Residue replacements in a nanobody against a Vogesella DUF1850 protein

The target was a DUF1850 domain-containing protein from Vogesella.

Target sequence: MALCLSAGGASIKLAVSAFSLVWLHSIEKIDWQEDWQVGSDTLTLATAWVKGSGAGMEIPDGAVHEGGRWRYHPRLQVAQLSLVRSAYSPDYRLCLPGQPCRPLADWLPAAATPTEIRACREEDAAR

Starting nanobody, numbered sequentially along the chain: DVQLVESGGGLVQPGGSLRLSCAASGFLLRKYIVGWFRQAPGKEREFIGAINEIINIKWYAYSEKGRFTISRDNSKNTLYLQMNSLRPEDTAVYYCAAQRTLILVIEEFKYWGQGTLVTVSS

Predicted complex (target, then binder):
């Protein structure tokens, strides 16, 4: 299956079954990471990582401290993410399998907000 | 004292629209992940979507963009669910909920409203 990114009428299709999102926590100035799996119609959040626990944040039950970060397994399944982006703050970074993480702006300009992320088919199939 | 109160439910015809509100007191919505769930008669509670305002991300359980949209008004400390193109199968009690963690974990929604009934029928 494929990953679709879209904003303002522009759309990009990536032939991947997994991705990670990384962004800077605006208040704590720490990186957040979410590891997602791409299904046929859904996205599954498999693992989440938060650096810098205890700065006013609660740690979910079952979280494990590893390498200076807290690791969670949310097991969340969604159809779509919507990212609100700004030219005045650090962009989200997208990490594809086997590639270094890159700013989301490498695919869609940061002014293209909100950016929608969803699972899609490599080809649209008529029903 | 953390409290969430839903409103805006009612009877609506198929194809119609409805906006639900969730007013929060005792805490600031922007410091929590807040979201909407629903429970149809005889069914399990179903996640609809959520928003984390600190990192500006929304999650939606539905594949059809544009039917349901989550938004908030921080000046009123209120979360909204805009529902368009309603269908009879959308009939349910709708709940808003909040969690203190900054990573969305369904089991961590520990603050719940009382619910508001939405009925979609001719």
């Amino acid at each position: 299956m494929a990953l679709c990114l879209s904003a303002g009428g522009a759309s990009i299709k990536l032939a991947v079954s997994a991705f990670s999102l990384v962004w800077l926590h605006s208040i704590e100035k720490i990186d957040w990471q979410e590891d997602w799996q791409v299904g046929s119609d859904t996205l599954t959040l498999a693992t989440a990582w938060v650096k810098g626990s205890g700065a006013g944040m609660e740690i979910p039950d079952g979280a494990v401290h590893e390498g200076g970060r807290w690791r969670y397994h949310p097991r969340l399944q969604v159809a779509q993410l919507s990212l609100v982006r700004s030219a005045y703050s650090p962009d989200y970074r997208l990490c594809l399998p086997g590639q270094p993480c890159r700013p989301l702006a490498d695919w869609l300009p940061a002014a293209a907000t909100p950016t929608e992320i969803r699972a899609c088919r490599e080809e649209d199939a008529a029903r | 004292d953390v409290q969430l109160v839903e409103s805006g439910g009612g009877l609506v015809q198929p194809g119609g629209s409805l906006r639900l509100s969730c007013a929060a007191s005792g805490f600031l919505l922007r410091k929590y992940i807040v979201g909407w769930f629903r429970q149809a008669p005889g069914k399990e509670r179903e996640f609809i979507g959520a928003i984390n305002e600190i990192i500006n991300i929304k999650w939606y359980a539905y594949s059809e963009k544009g039917r349901f949209t989550i938004s908030r008004d921080n000046s009123k400390n209120t979360l909204y669910l805009q529902m368009n193109s309603l269908r009879p199968e959308d009939t349910a009690v709708y709940y808003c909920a909040a969690q203190r963690t900054l990573i969305l974990v369904i089991e961590e929604f520990k603050y719940w409203g009382q619910g508001t009934l939405v009925t979609v029928s001719s």

All structures and verdicts on binding here were predictions, and none rested on an experiment.

We begin with the starting nanobody as the reference. The first mutant had histidine in place of Ile54 and tyrosine in place of Asn56, both in CDR2, and asparagine in place of Arg100 in CDR3. It underperformed in silico. Ile54 had rested on the target's His25, Asn56 had hydrogen-bonded to the target's Val84 and Tyr92, and Arg100 had formed a salt bridge with the target's Glu58. The mutant could not be placed reliably, so we cannot say which contact mattered.

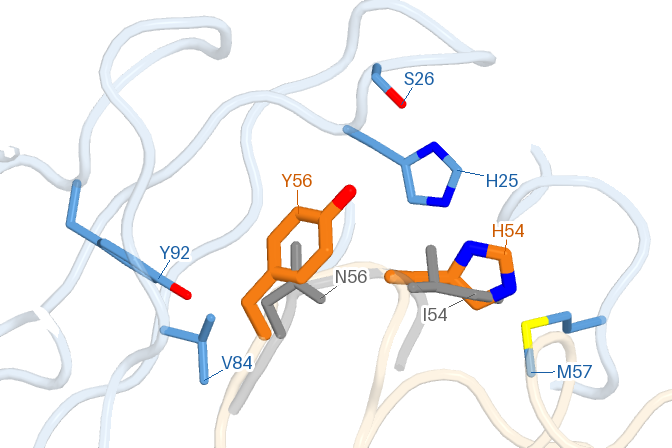
Tyrosine in place of Asn56 and histidine in place of Ile54, with old side chains in gray, new ones in orange, and target residues including His25, Ser26, Val84 and Tyr92 in blue. The close-ups each come from a single predicted structure, whose polar contacts are dashed; some don't hold up in repeat predictions, and the text doesn't count them.

Next came tryptophan in place of Asn56 and, in CDR3, tryptophan in place of Leu104 and tyrosine in place of Glu108. By the model, this mutant was far less likely to bind. Leu104 had lain against the target's Leu76, and Glu108 had reached the target's Pro60 and Asp61. The large rings may have crowded the interface, but no dependable structure emerged to show it.

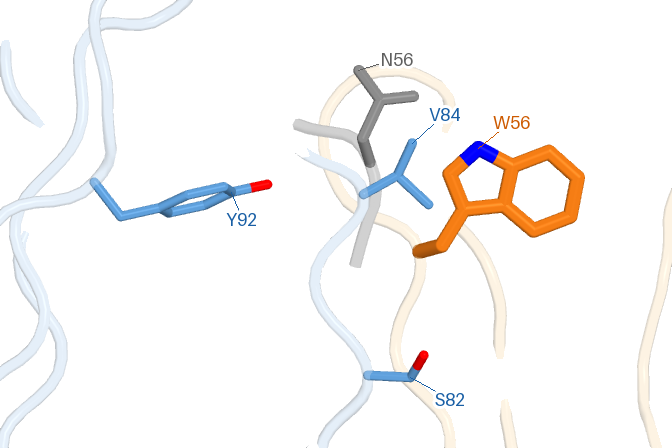
Tryptophan in place of Asn56, laid onto the reference's pose beside the target's Ser82, Val84 and Tyr92.

Isoleucine in place of Asn56 was then tried alone, and it underperformed in silico. The asparagine had paired its backbone with that of Val84, on a target strand, while also leaning against that residue. With isoleucine, the nanobody's position became uncertain. Perhaps a bulky, branched side chain disturbed the pairing in this version of the loop.

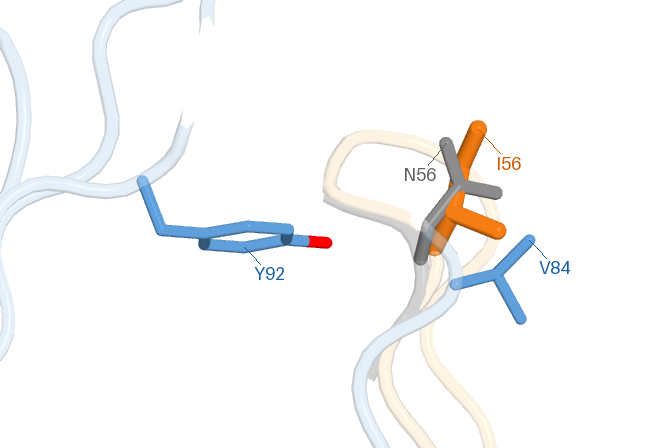
Isoleucine in place of Asn56, with the target's Val84 and Tyr92.

Aspartate in place of Glu108 made no real difference in silico, and the reference stood. The glutamate had touched the target's Pro60 and hydrogen-bonded to the backbone of Asp61, at the price of bringing negative charges together. The shorter aspartate held no lasting contact, so the lost attraction and the relieved repulsion may have cancelled.

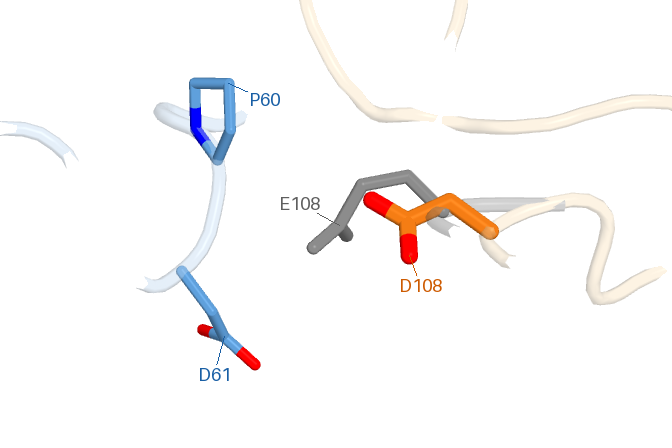
Aspartate in place of Glu108, with the target's Pro60 and Asp61.

Staying in CDR3, consider tyrosine in place of Leu104, phenylalanine in place of Ile106 and glutamate in place of Lys110. This mutant underperformed badly in silico. Leu104 and Ile106 had both pressed on the target's Leu76, and Lys110 had grazed the target's Asp61. Rings may have fitted poorly around that leucine, and the new acid may have been repelled, though without a trustworthy pose both ideas remained guesses.

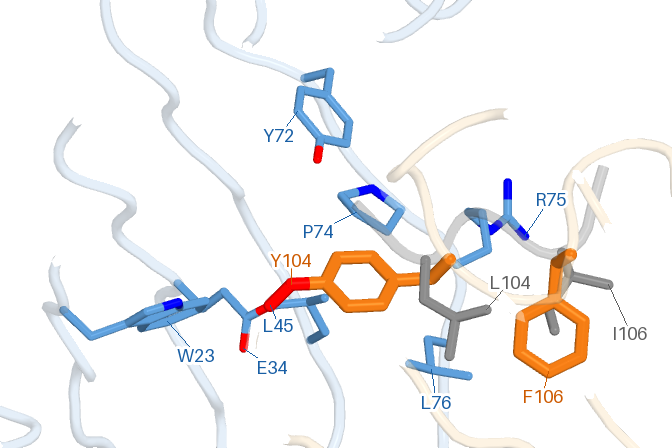
Tyrosine in place of Leu104 and phenylalanine in place of Ile106, with target residues including Tyr72, Pro74 and Leu76.

With leucine in place of Ile57 in CDR2 and glutamine in place of Ile103 in CDR3, the nanobody was much less likely to bind, by the model. Ile57 had contacted the target's Leu83, while Ile103 had nestled among the target's Trp32, Ala48 and Val50. A polar amide would plausibly suit that greasy patch poorly, but the mutant had no settled pose, and neither replacement was tested alone.

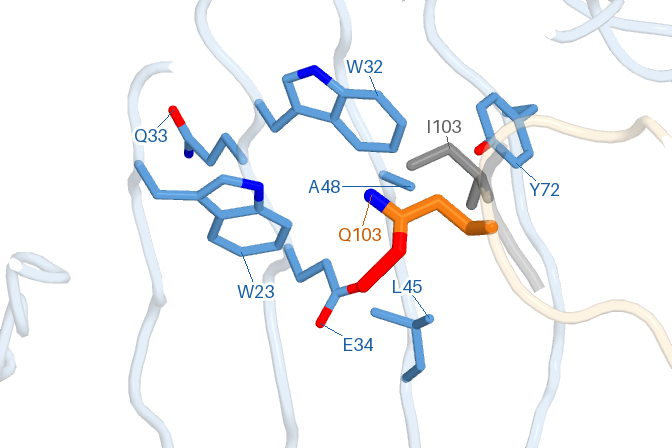
Glutamine in place of Ile103, with target residues including Trp32, Ala48 and Tyr72.

Leucine in place of Lys58, in CDR2, came out level with the reference in silico and was not kept. The backbone hydrogen bond to the target's Ser82 survived, and the leucine added some packing against that serine, to no evident benefit. A bond made through the backbone can tolerate quite different side chains, which may explain the tie.

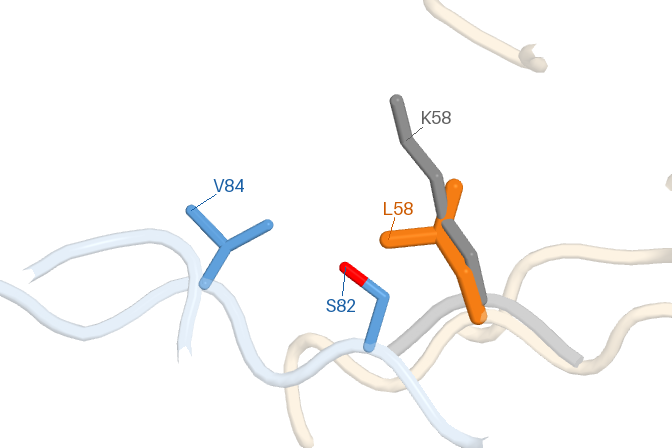
Leucine in place of Lys58, with the target's Ser82 and Val84.

Another mutant combined asparagine in place of Ile57 with glutamine in place of Leu104. In silico, it underperformed by a wide margin. The original side chains had met the target's Leu83 and Leu76, respectively, and the mutant found no convincing position. The likely lesson was that amides substitute poorly for hydrocarbon against these leucines, although the blame could not be divided.

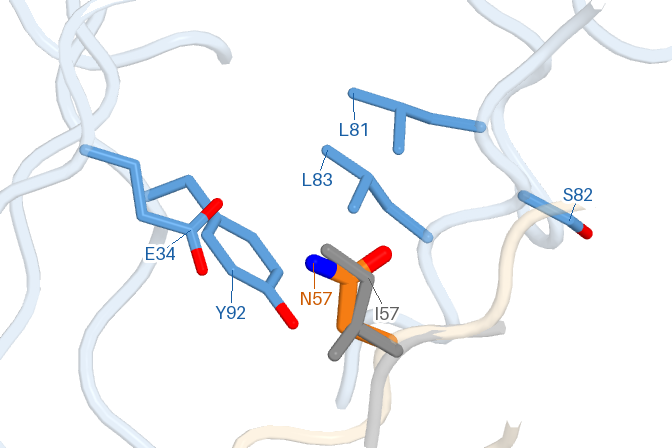
Asparagine in place of Ile57, with target residues including Leu81, Leu83 and Tyr92.

Proline in place of Ile55, in CDR2, made the nanobody more likely to bind, by the model. The isoleucine had touched the target's Trp23, with a backbone hydrogen bond to the target's Tyr92. Proline gave up that bond and lay against both aromatic residues. Its ring often sits well on aromatic faces, and it may also have stiffened the loop. This mutant became the reference.

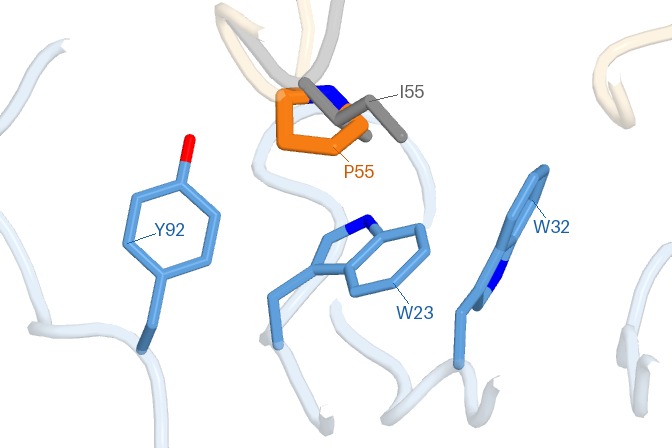
Proline in place of Ile55, with the target's Trp23, Trp32 and Tyr92.

Onto that background went leucine in place of Asn56 and leucine in place of Ile57. The pair underperformed heavily in silico. In the reference, Asn56 had bonded to the target's Val84 and Tyr92, and Ile57 had lain against Leu83 and Tyr92. No reliable complex was obtained. Leucine at 57 had now appeared in two large setbacks, hinting that shape mattered there as well as greasiness, though both times it had company.

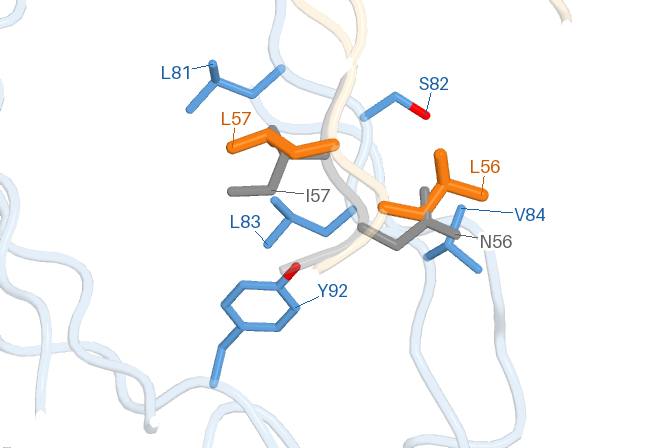
Leucines in place of Asn56 and Ile57, with target residues including Leu83, Val84 and Tyr92.

What about glycine in place of Trp59, in CDR2? By the model, that mutant was less likely to bind. The tryptophan had covered the target's Val78 and Leu81, whereas glycine only brushed Val78 and Gln80. Removing the side chain presumably left this hydrophobic stretch of strand uncovered.

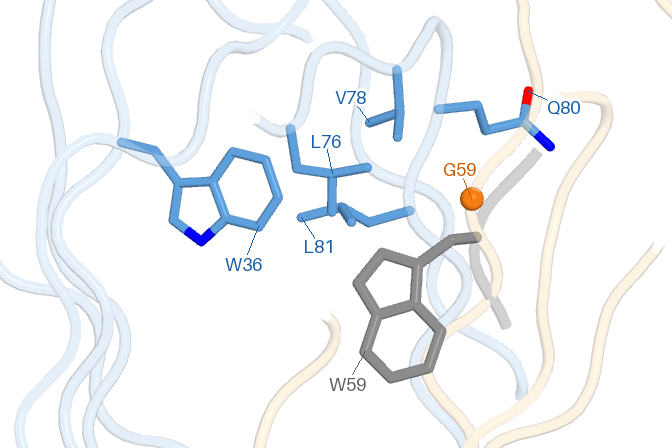
Glycine in place of Trp59, with target residues including Trp36, Val78, Gln80 and Leu81.

Valine in place of Asn56, together with tyrosine in place of Lys58, left the computed prospects of binding about unchanged, and neither was carried forward. Both positions kept their backbone pairing and packing, with the target's Val84 and Ser82 respectively. The hydrogen bond to the target's Tyr92 disappeared, but so did an unfavorable approach between the nanobody's Glu108 and the target's Glu58. So asparagine was not indispensable at 56, at least alongside Pro55 and Tyr58.

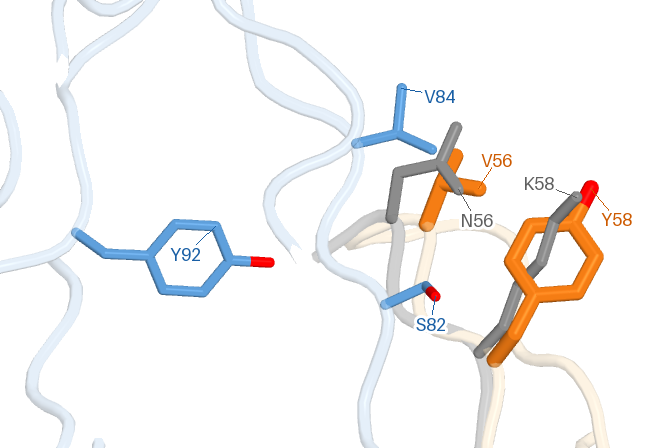
Valine in place of Asn56 and tyrosine in place of Lys58, with the target's Ser82, Val84 and Tyr92.

A mutant with threonine in place of Lys58 outperformed the reference in silico and took over that role. It retained the backbone bond to the target's Ser82 and actually lost the packing that lysine had by then made there, so the contacts did not explain the gain. One possibility is that threonine, which favors extended strands, steadied the backbone for pairing.

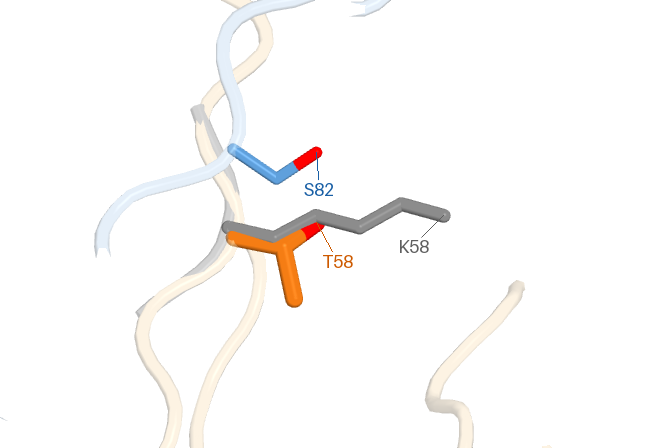
Threonine in place of Lys58, with the target's Ser82.

Back in CDR3, the next mutant carried lysine in place of Arg100, valine in place of Leu102 and aspartate in place of Glu108. It was more likely to bind, by the model, and all three replacements joined Pro55 and Thr58 in the reference. Lys100 stayed against the target's Glu58 without the salt bridge. Val102 kept the contacts with the target's Trp32 and Met57 and added a backbone-to-backbone hydrogen bond with Glu58. Asp108 drew back from the target's Asp61, shedding both a hydrogen bond and a repulsion, while the nanobody's Ile103 traded the target's Val50 for Pro60. The new backbone bond may have helped, but no single replacement could claim the credit.

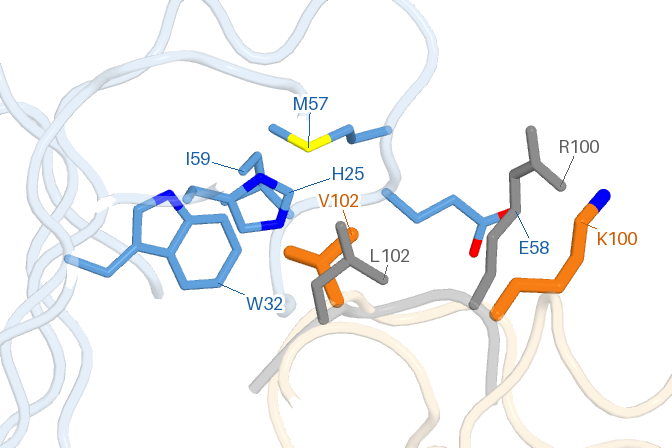
Valine in place of Leu102 and lysine in place of Arg100, with target residues including Trp32, Met57 and Glu58.

Then came leucine in place of Asn52, in CDR2, with methionine in place of Val102. This mutant outperformed in silico and became the reference. Asn52 had made no stable contact, and leucine only skimmed the target's Trp32. Methionine lost valine's backbone bond and its contact with Trp32, but kept the target's Met57 and reached Ile30 and Val50. Elsewhere, the nanobody's Phe47, Ile54 and Pro55 gained contacts with the target's Leu76, Trp23 and Trp32, respectively, while its Trp59 left Val78. A long, flexible side chain may have filled the hydrophobic patch better, though Leu52 could also have contributed.

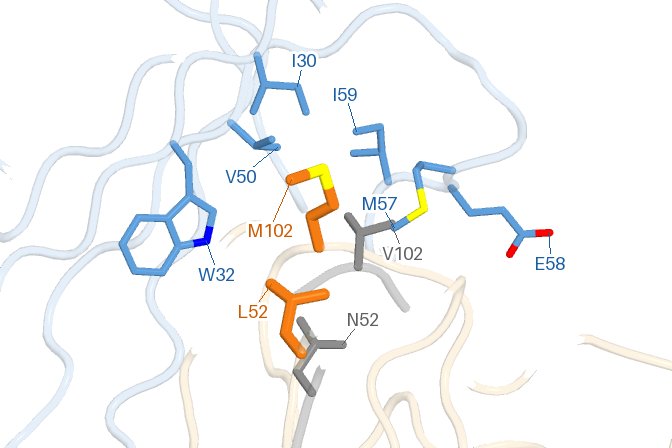
Methionine in place of Val102 and leucine in place of Asn52, with target residues including Ile30, Trp32, Val50 and Met57.

Now take glycine in place of Asn56, arginine in place of Lys100 and leucine in place of Met102. The model rated this mutant far less likely to bind. Gly56 kept only the backbone pairing with the target's Val84. Arg100 regained the salt bridge to the target's Glu58 but lost a backbone bond that lysine had been making there. Leu102 let go of the target's Ile30, Val50 and Met57 and hardly reached Trp32. CDR2 also lost packing against the target's Trp23 and Trp32, despite recovering contacts with Tyr92 and Val78. Apparently the salt bridge could not make up for the combined losses.

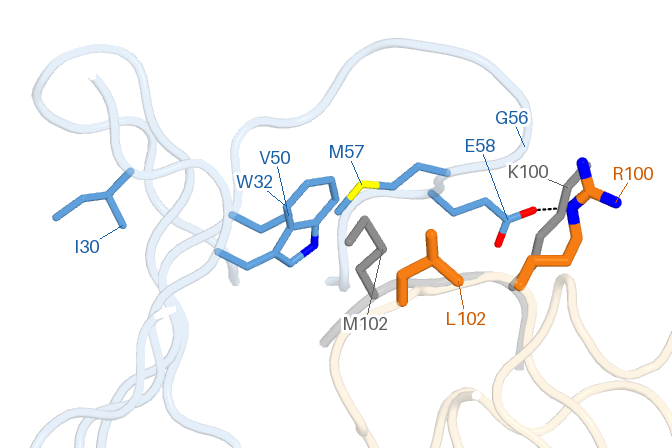
Leucine in place of Met102 and arginine in place of Lys100, with target residues including Ile30, Val50, Met57 and Glu58.

The best design overall was therefore the one carrying Leu52, Pro55, Thr58, Lys100, Met102 and Asp108. It far outperformed the starting nanobody in silico, and its interface was predicted with confidence.

Final sequence: DVQLVESGGGLVQPGGSLRLSCAASGFLLRKYIVGWFRQAPGKEREFIGAILEIPNITWYAYSEKGRFTISRDNSKNTLYLQMNSLRPEDTAVYYCAAQKTMILVIEDFKYWGQGTLVTVSS

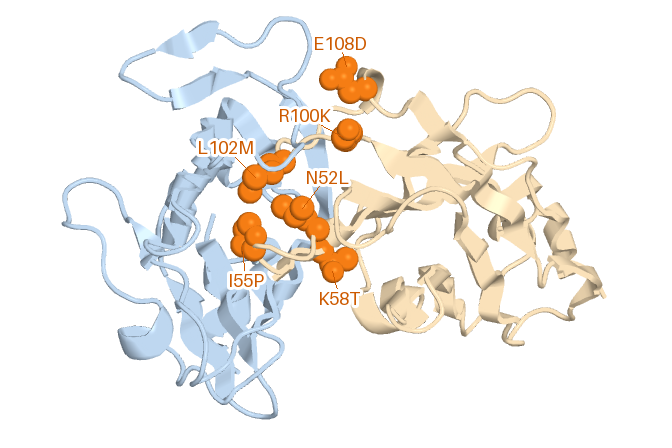
The whole final complex, with the target in pale blue, the nanobody in pale orange and the side chains that differ from the start as orange spheres.

So what did this target want? The predictions favored a nanobody that paired its backbone with a target strand, through positions 56, 58 and 60 against the target's Val84, Ser82, Gln80 and Ala79. Threonine did best at 58. Asparagine was the safest choice at 56, where isoleucine hurt and valine was tolerated in one combination. Around that pairing, the predictions favored proline at 55 against the target's Trp23, Trp32 and Tyr92, isoleucine at 57 against Leu83, and tryptophan at 59, which ended up against Trp36 and Leu81 and hydrogen-bonded to Glu34.

In CDR3, they favored nonaromatic hydrophobic side chains: methionine at 102 on the target's Ile30, Val50 and Met57, isoleucine at 103 on Ala48 and Val50, and the nanobody's Leu104 and Ile106 around the target's Leu76. Lysines at 100 and 110 met the target's acidic loop, the first through a backbone bond with Glu58 and the second through a salt bridge with Asp61, although Asp108 still lay near that like charge in the final complex. The predictions argued against stripping away the side chain at 59 and, on the evidence of combined replacements only, against rings at 56, 104 and 106, leucine at 57, and polar amides at 57, 103 and 104.